Side-chain swaps in a nanobody against a copper-binding protein

The target is a four-helix bundle copper-binding protein from Bacillaceae.

Target sequence: MRHQSSSILVKANLLEECMNAFKYAAEVVEKGSHMKDELCLSCAEVCRTSAEECLLLTGSKEDPVYRMCLEYADLCEGLRHYVTEPKRRTGMRRSG

Starting nanobody, numbered sequentially along the chain: EVQLVESGGGLVQAGGSLRLSCVASGIIDRSTVMAWYRQPPGNERDWVATIIGGIALYADSVKGRFTVSRDNAKNTLYLQMNSLEPEDTATYYCWDFDRFIWGQGTLVTVSS

Every structure and binding outcome here comes from computation rather than experiment.

1. The first candidate carries V33P in the binder's CDR1 loop, with I52V and L57I in CDR2. All three original residues touch target F22; V33 also reaches target K23, I52 target K23 and A26, and L57 target L79 and Y82. Should the binder carry these swaps, its predicted affinity falls sharply, so the starting design stays. No reliable pose emerges, though proline may distort CDR1.

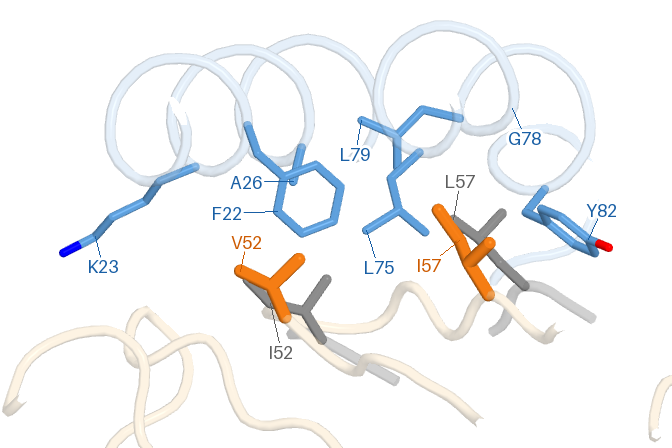
Binder swaps L57I and I52V near target F22, A26 and Y82, with old side chains gray, new ones orange and target residues blue. In every panel, a dashed line is a polar contact in that particular model; a bond that most other predictions lack is treated as absent in the text.

2. Next come I55Y, L57Y and, in CDR3, D98E. Binder I55 lies against target A26, V29, E30, L79 and Y82, near L57, while D98 forms a salt bridge with target K23. Versus the best design so far, this candidate is predicted to bind far worse. Its placement is uncertain, but the tyrosines may be too bulky.

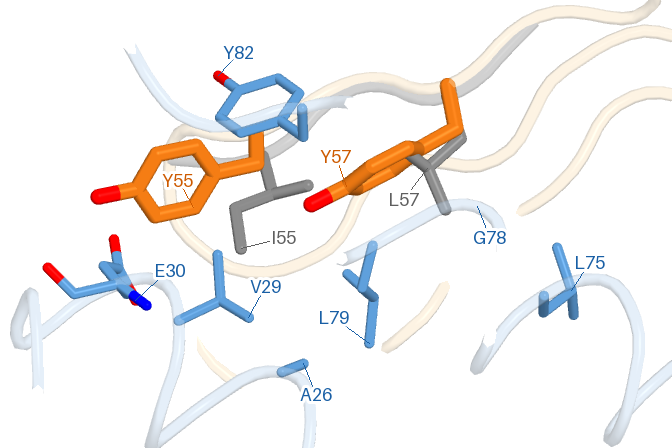
I55Y and L57Y overlaid on the earlier pose, near target A26, L79 and Y82.

3. This candidate combines G53Y, L57P and F97L. Binder G53 grazes target E30, L57 meets target F22, L79 and Y82, and F97 rests on target Y72 and L75. Predicted binding shows no clear movement, and the swaps are not kept. Y53 now covers target A26, E27 and E30, P57 meets target L75, and L97 makes only glancing contacts. Gains at 53 may offset losses elsewhere.

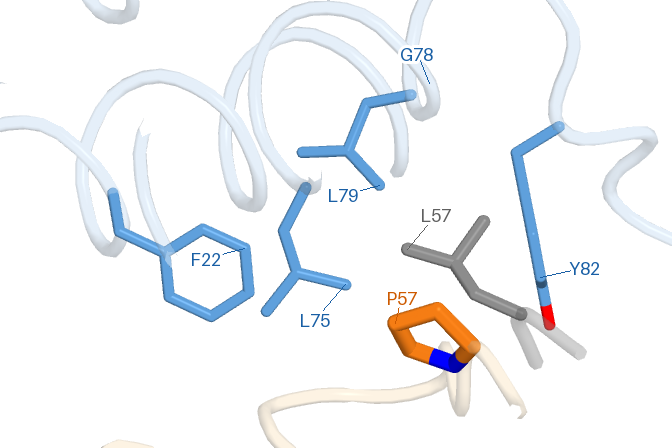
L57P beside target F22, L75 and Y82.

4. V33T and T50L alter two binder contacts with target F22, while G54N replaces a CDR2 glycine whose backbone hydrogen-bonds to target E30 and Y82. With these swaps, affinity is expected to drop steeply. No dependable structure shows why, although the loop may need glycine's flexibility.

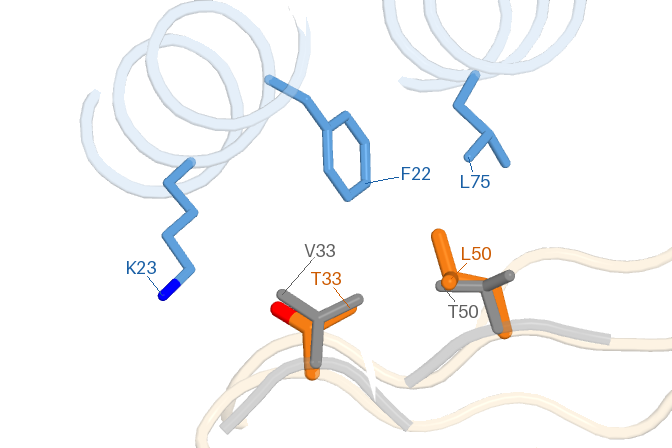
T50L and V33T overlaid on the earlier pose, near target F22, K23 and L75.

5. The swaps are S31W, G54F and D98L. Binder S31 brushes target K23, D98 pairs with that lysine, and G54 bonds to target E30 and Y82. Against the best design so far, modelled binding is far worse. The pose is unresolved, but leucine cannot form a salt bridge, which plausibly contributes.

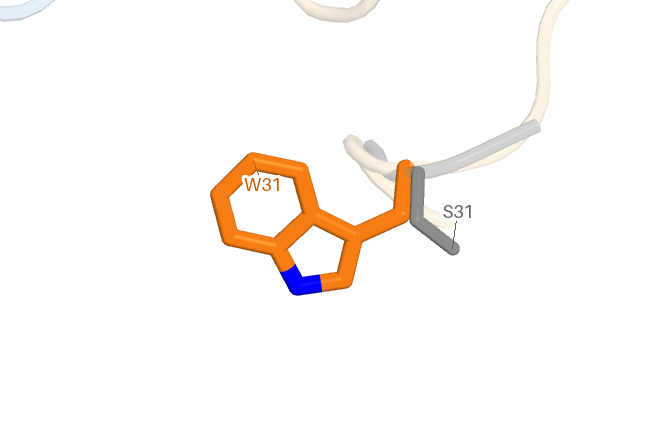
S31W overlaid on the earlier pose, with no target residue close enough to draw.

6. T50L, A56V and L57Q all fall in CDR2, where T50 and L57 touch target F22 and A56 skims target Y82. The predicted direction for binding is downward. The complex cannot be placed with confidence; polar glutamine may suit the greasy surface around target F22 poorly.

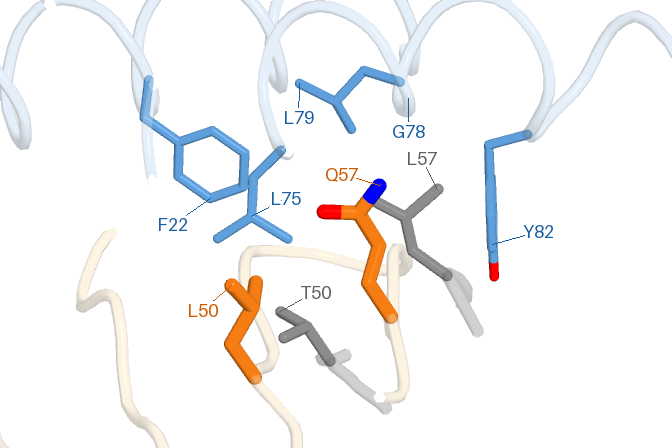
L57Q and T50L near target F22, L75 and L79.

7. In CDR3, D98A removes the charge paired with target K23, and F100Y adds a hydroxyl to the ring lying on target L15. Should the binder carry both, its computed affinity falls a long way. No trustworthy pose results, and the missing salt bridge is again a suspect.

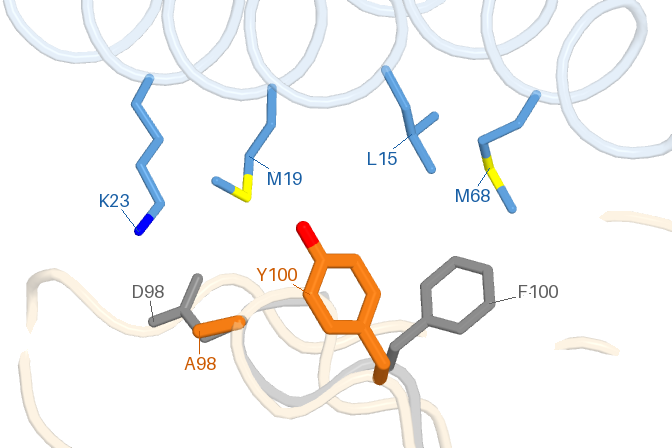
F100Y and D98A overlaid on the earlier pose, near target L15, M19 and K23.

8. S31R and D98Y change the binder's neighbours of target K23, and T50Y enlarges a residue touching target F22. This candidate is predicted to bind far worse than the best design so far, still the starting sequence. Its geometry is uncertain, but adding a positive charge and removing a negative one beside a lysine is probably unfavorable.

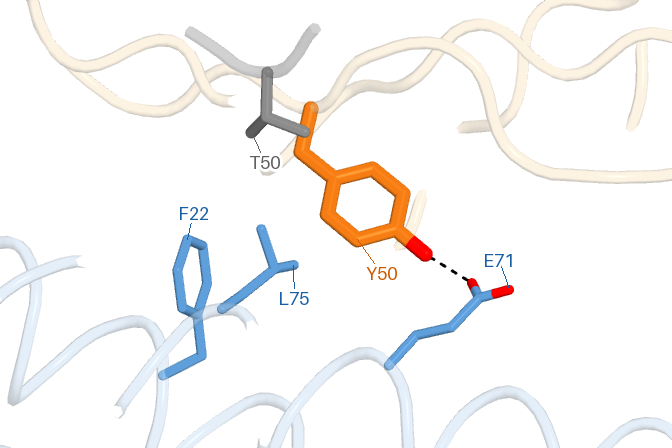
T50Y near target F22, E71 and L75.

9. The next candidate carries I55V, A56M and F100Q. Binder I55 spans target A26, V29, E30, L79 and Y82, A56 grazes target Y82, and F100 touches target L15. Predicted binding moves upward, and all three swaps are carried forward. V55 retains target E30 and Y82, M56 and Q100 touch what their predecessors did, and binder L57 gains target L75. The smaller valine may let CDR2 settle better, though no swap can be credited alone.

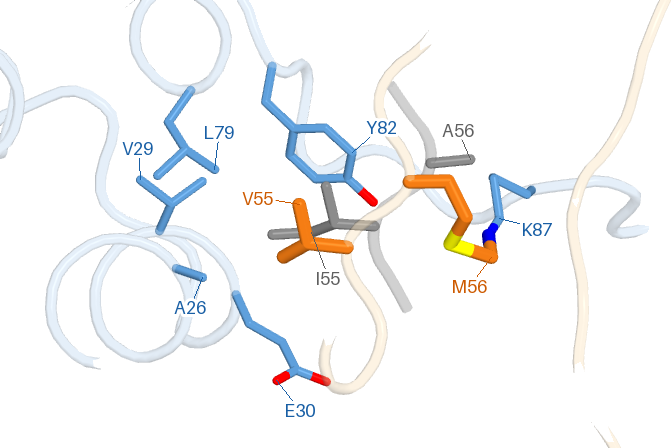
I55V and A56M near target A26, E30 and Y82.

10. T50S and I52V each trim a carbon from a binder residue on target F22; T50 also touches target L75 at this stage, and I52 target A26. With this pair, affinity is expected to fall, so candidate 9 stays. The pose shifts: S50 only skims target L75, V52 keeps target F22, and V55 picks up target A26. Thinner packing at 50 is a likely cost.

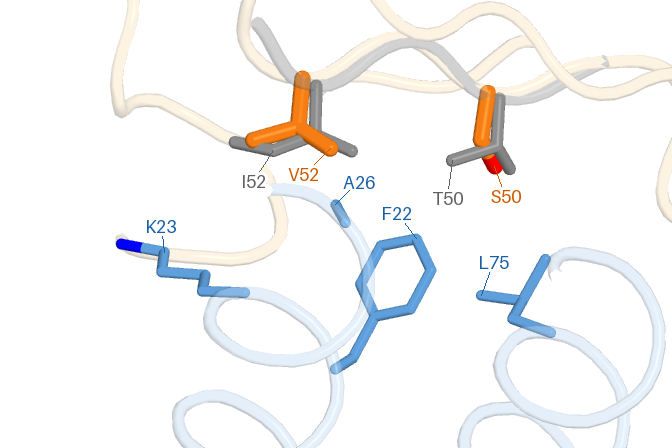
I52V and T50S near target F22, A26 and L75.

11. Here I52V accompanies V33I and F97G. Binder V33 touches target F22 and K23, I52 target F22 and A26, and F97 target M68, Y72 and L75. Versus the best design so far, this candidate is predicted to bind far better, and it takes over. In a shifted pose, I33 adds target M19 and Y72, which G97 only brushes, and V52 keeps target F22. Binder V55 gains target A26, and the M56 backbone bonds to target Y82. Growing one side chain while shrinking others may allow a closer fit; I52V is evidently acceptable in this company.

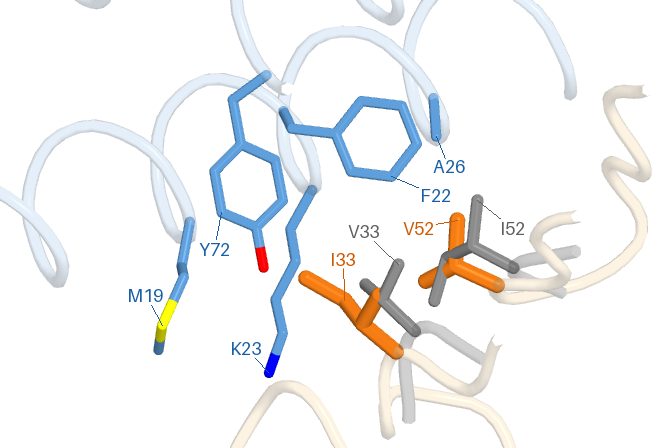
V33I and I52V near target M19, F22 and Y72.

12. The swaps are R30H, A59G and W95F. Binder R30 forms a salt bridge with target E30, A59 has no lasting contact, and W95 lies on target M68. Predicted binding stays about level, and candidate 11 remains. H30 hardly reaches target E30, F95 keeps target M68, and a new bond from the G97 backbone to target Y72 may compensate for the lost bridge.

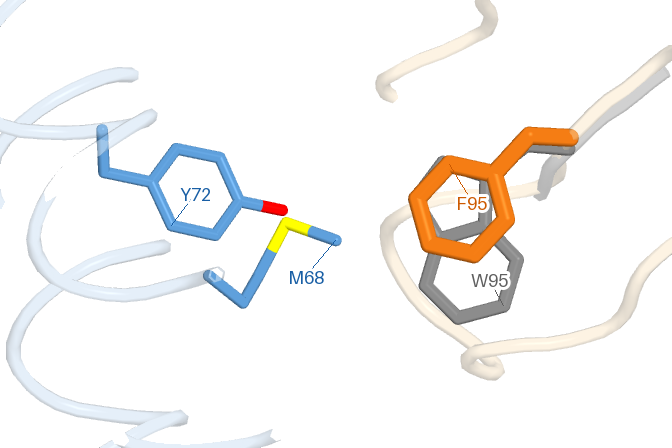
W95F beside target M68 and Y72.

13. S31G changes a binder residue whose backbone bonds to target K23, and G97D one that skims target M19 and Y72. Should the binder carry both, its modelled affinity falls sharply. G31 keeps the bond and D97 hydrogen-bonds to target Y72, but binder I33 loses that ring. Placing a charge in a largely hydrophobic patch may cost more than a hydrogen bond repays.

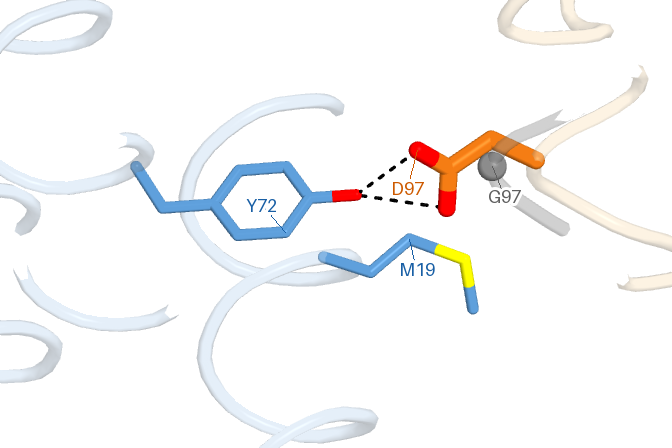
G97D beside target M19 and Y72.

14. This candidate combines R30N, G53S and G97W. Binder R30 pairs with target E30, G53 grazes it, and G97 sits lightly by target M19 and Y72. Relative to the best design so far, computed binding is far worse. W97 reaches target M68, E71 and Y72, but target E30, which S53 only brushes, loses both its salt bridge and its bond to binder G54. Those polar losses may outweigh the added packing.

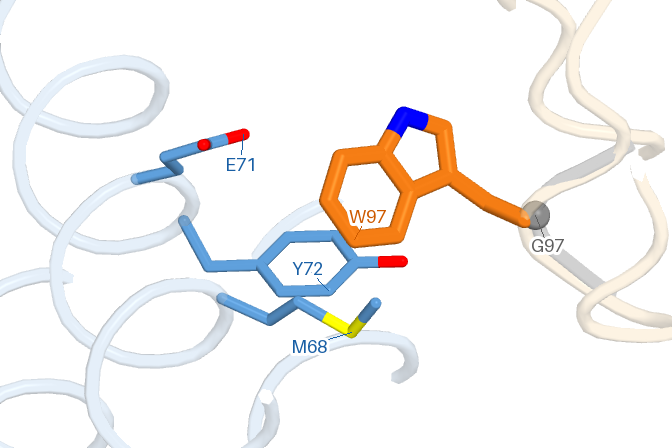
G97W beside target M68, E71 and Y72.

15. L57W, A59H and G97I all add bulk. Binder L57 nestles among target F22, L75, L79 and Y82, whereas A59 and G97 touch little or nothing. The predicted direction is steeply downward. No convincing pose is found; tryptophan may overfill the space that leucine occupies.

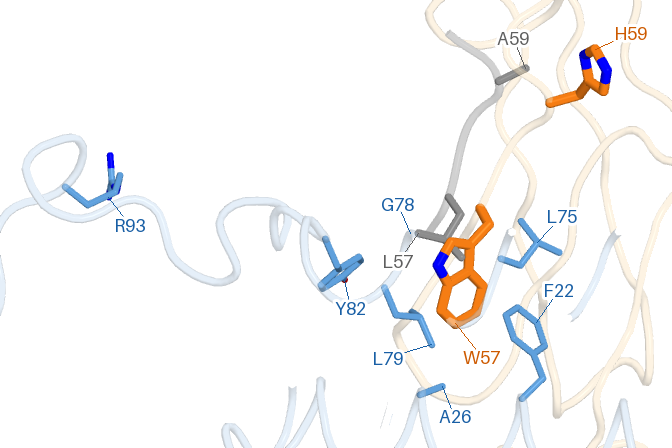
L57W and A59H near target F22, L75, L79 and Y82.

16. V55K puts a charge where the binder meets target A26, E30 and Y82, and D98L removes the partner of target K23. With these swaps, expected affinity drops heavily. The pose is unreliable, but any attraction between the new lysine and target E30 apparently fails to cover the losses.

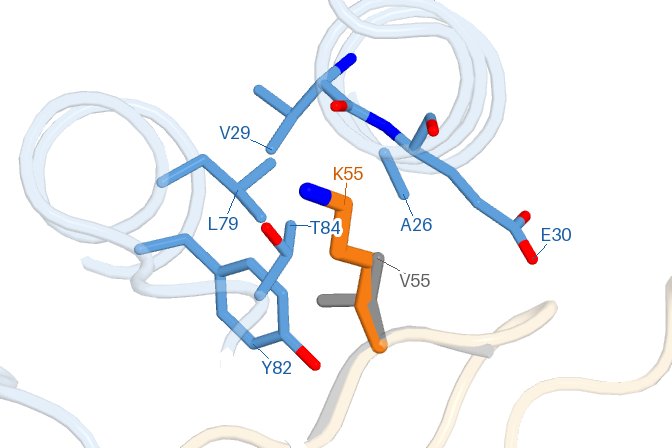
V55K overlaid on the earlier pose, near target A26, E30 and Y82.

17. Next are S31G, L57R and Y58F. Binder S31 bonds to target K23, L57 fills the patch around target L75 and L79, and Y58 makes no stable contact. This candidate is predicted to bind far worse than the best design so far. Its placement is doubtful, and arginine is probably a poor match for that nonpolar patch.

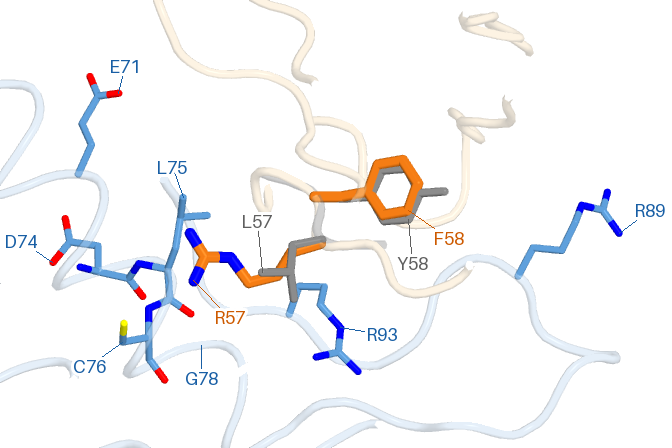
L57R and Y58F overlaid on the earlier pose, near target D74, L75 and G78.

18. W95Y and G97F both alter CDR3, where W95 rests on target M68 and G97 grazes target M19 and Y72. Predicted binding moves upward, and both swaps are kept. Y95 holds target M68, the restored F97 covers target M68, Y72 and L75, and binder T50 gains target L75. Meanwhile I33 gives up target M19 and Y72, and M56 its bond to target Y82. The ring's packing probably outweighs these losses, suggesting that glycine need not have caused the gain in candidate 11, although W95Y may also contribute here.

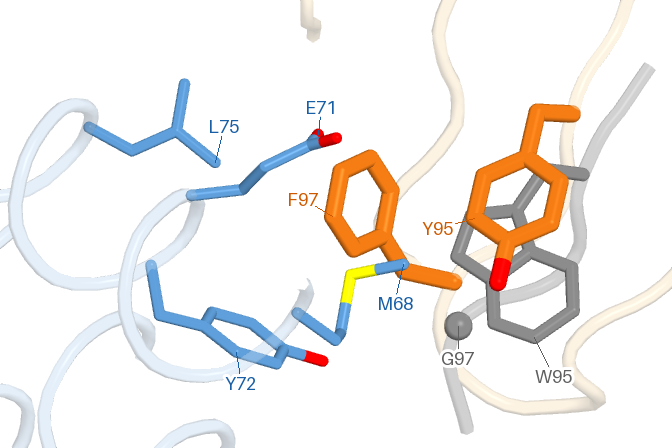
G97F and W95Y near target M68, Y72 and L75.

19. S31H and I33L both alter CDR1, where the S31 backbone bonds to target K23 and I33 touches target F22 and K23. Should the binder carry them, its predicted affinity falls far below that of candidate 18. H31 keeps the bond and L33 adds target M19 and Y72, yet binder T50 and F97 lose target L75, and V55 loses target E30. A local gain may be unsettling the wider fit.

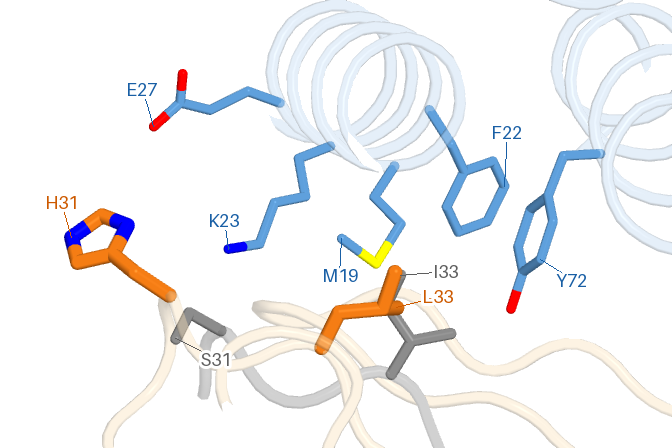
I33L and S31H near target M19, F22, K23 and Y72.

The best design overall is candidate 18, which differs from the start by V33I, I52V, I55V, A56M, W95Y and F100Q. It has a confidently modelled interface and is predicted to bind far better than the starting nanobody.

Final sequence: EVQLVESGGGLVQAGGSLRLSCVASGIIDRSTIMAWYRQPPGNERDWVATIVGGVMLYADSVKGRFTVSRDNAKNTLYLQMNSLEPEDTATYYCYDFDRQIWGQGTLVTVSS

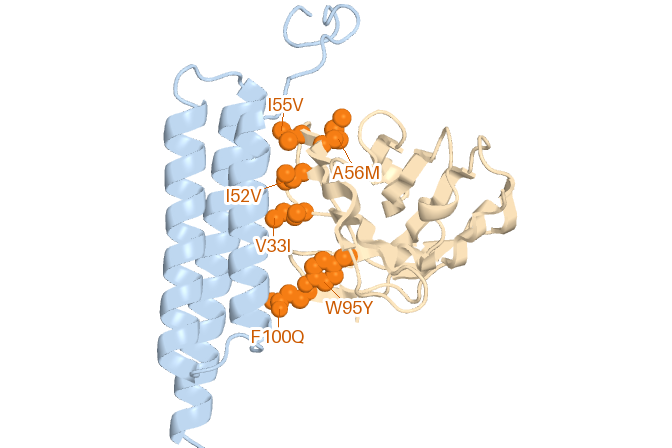
The whole final complex, with the target pale blue, the binder pale orange and side chains that differ from the start as orange spheres.

For this target, the predictions favor a hydrophobic centre built from modest side chains. Binder I33, T50, V52 and L57 surround target F22, and V55 covers target A26, E30 and Y82. Aromatic residues complete the surface: Y95 on target M68, F97 on target M68, Y72 and L75, and framework W47 on target L75.

Around that centre, they favor keeping polar partners: D98 and the S31 backbone for target K23, the G54 backbone for target E30 and Y82, R30 for target E30, and framework Y37 for target E71. Every candidate that changes binder position 31, 50, 54 or 98 is predicted to bind worse, although none tests such a swap alone.

The predictions argue against charges or large rings at binder positions 55 and 57, and against aspartate or tryptophan at 97. Extra contacts at one position are no guarantee of improvement, so the favored side chain is one that fits while leaving the rest of the interface seated.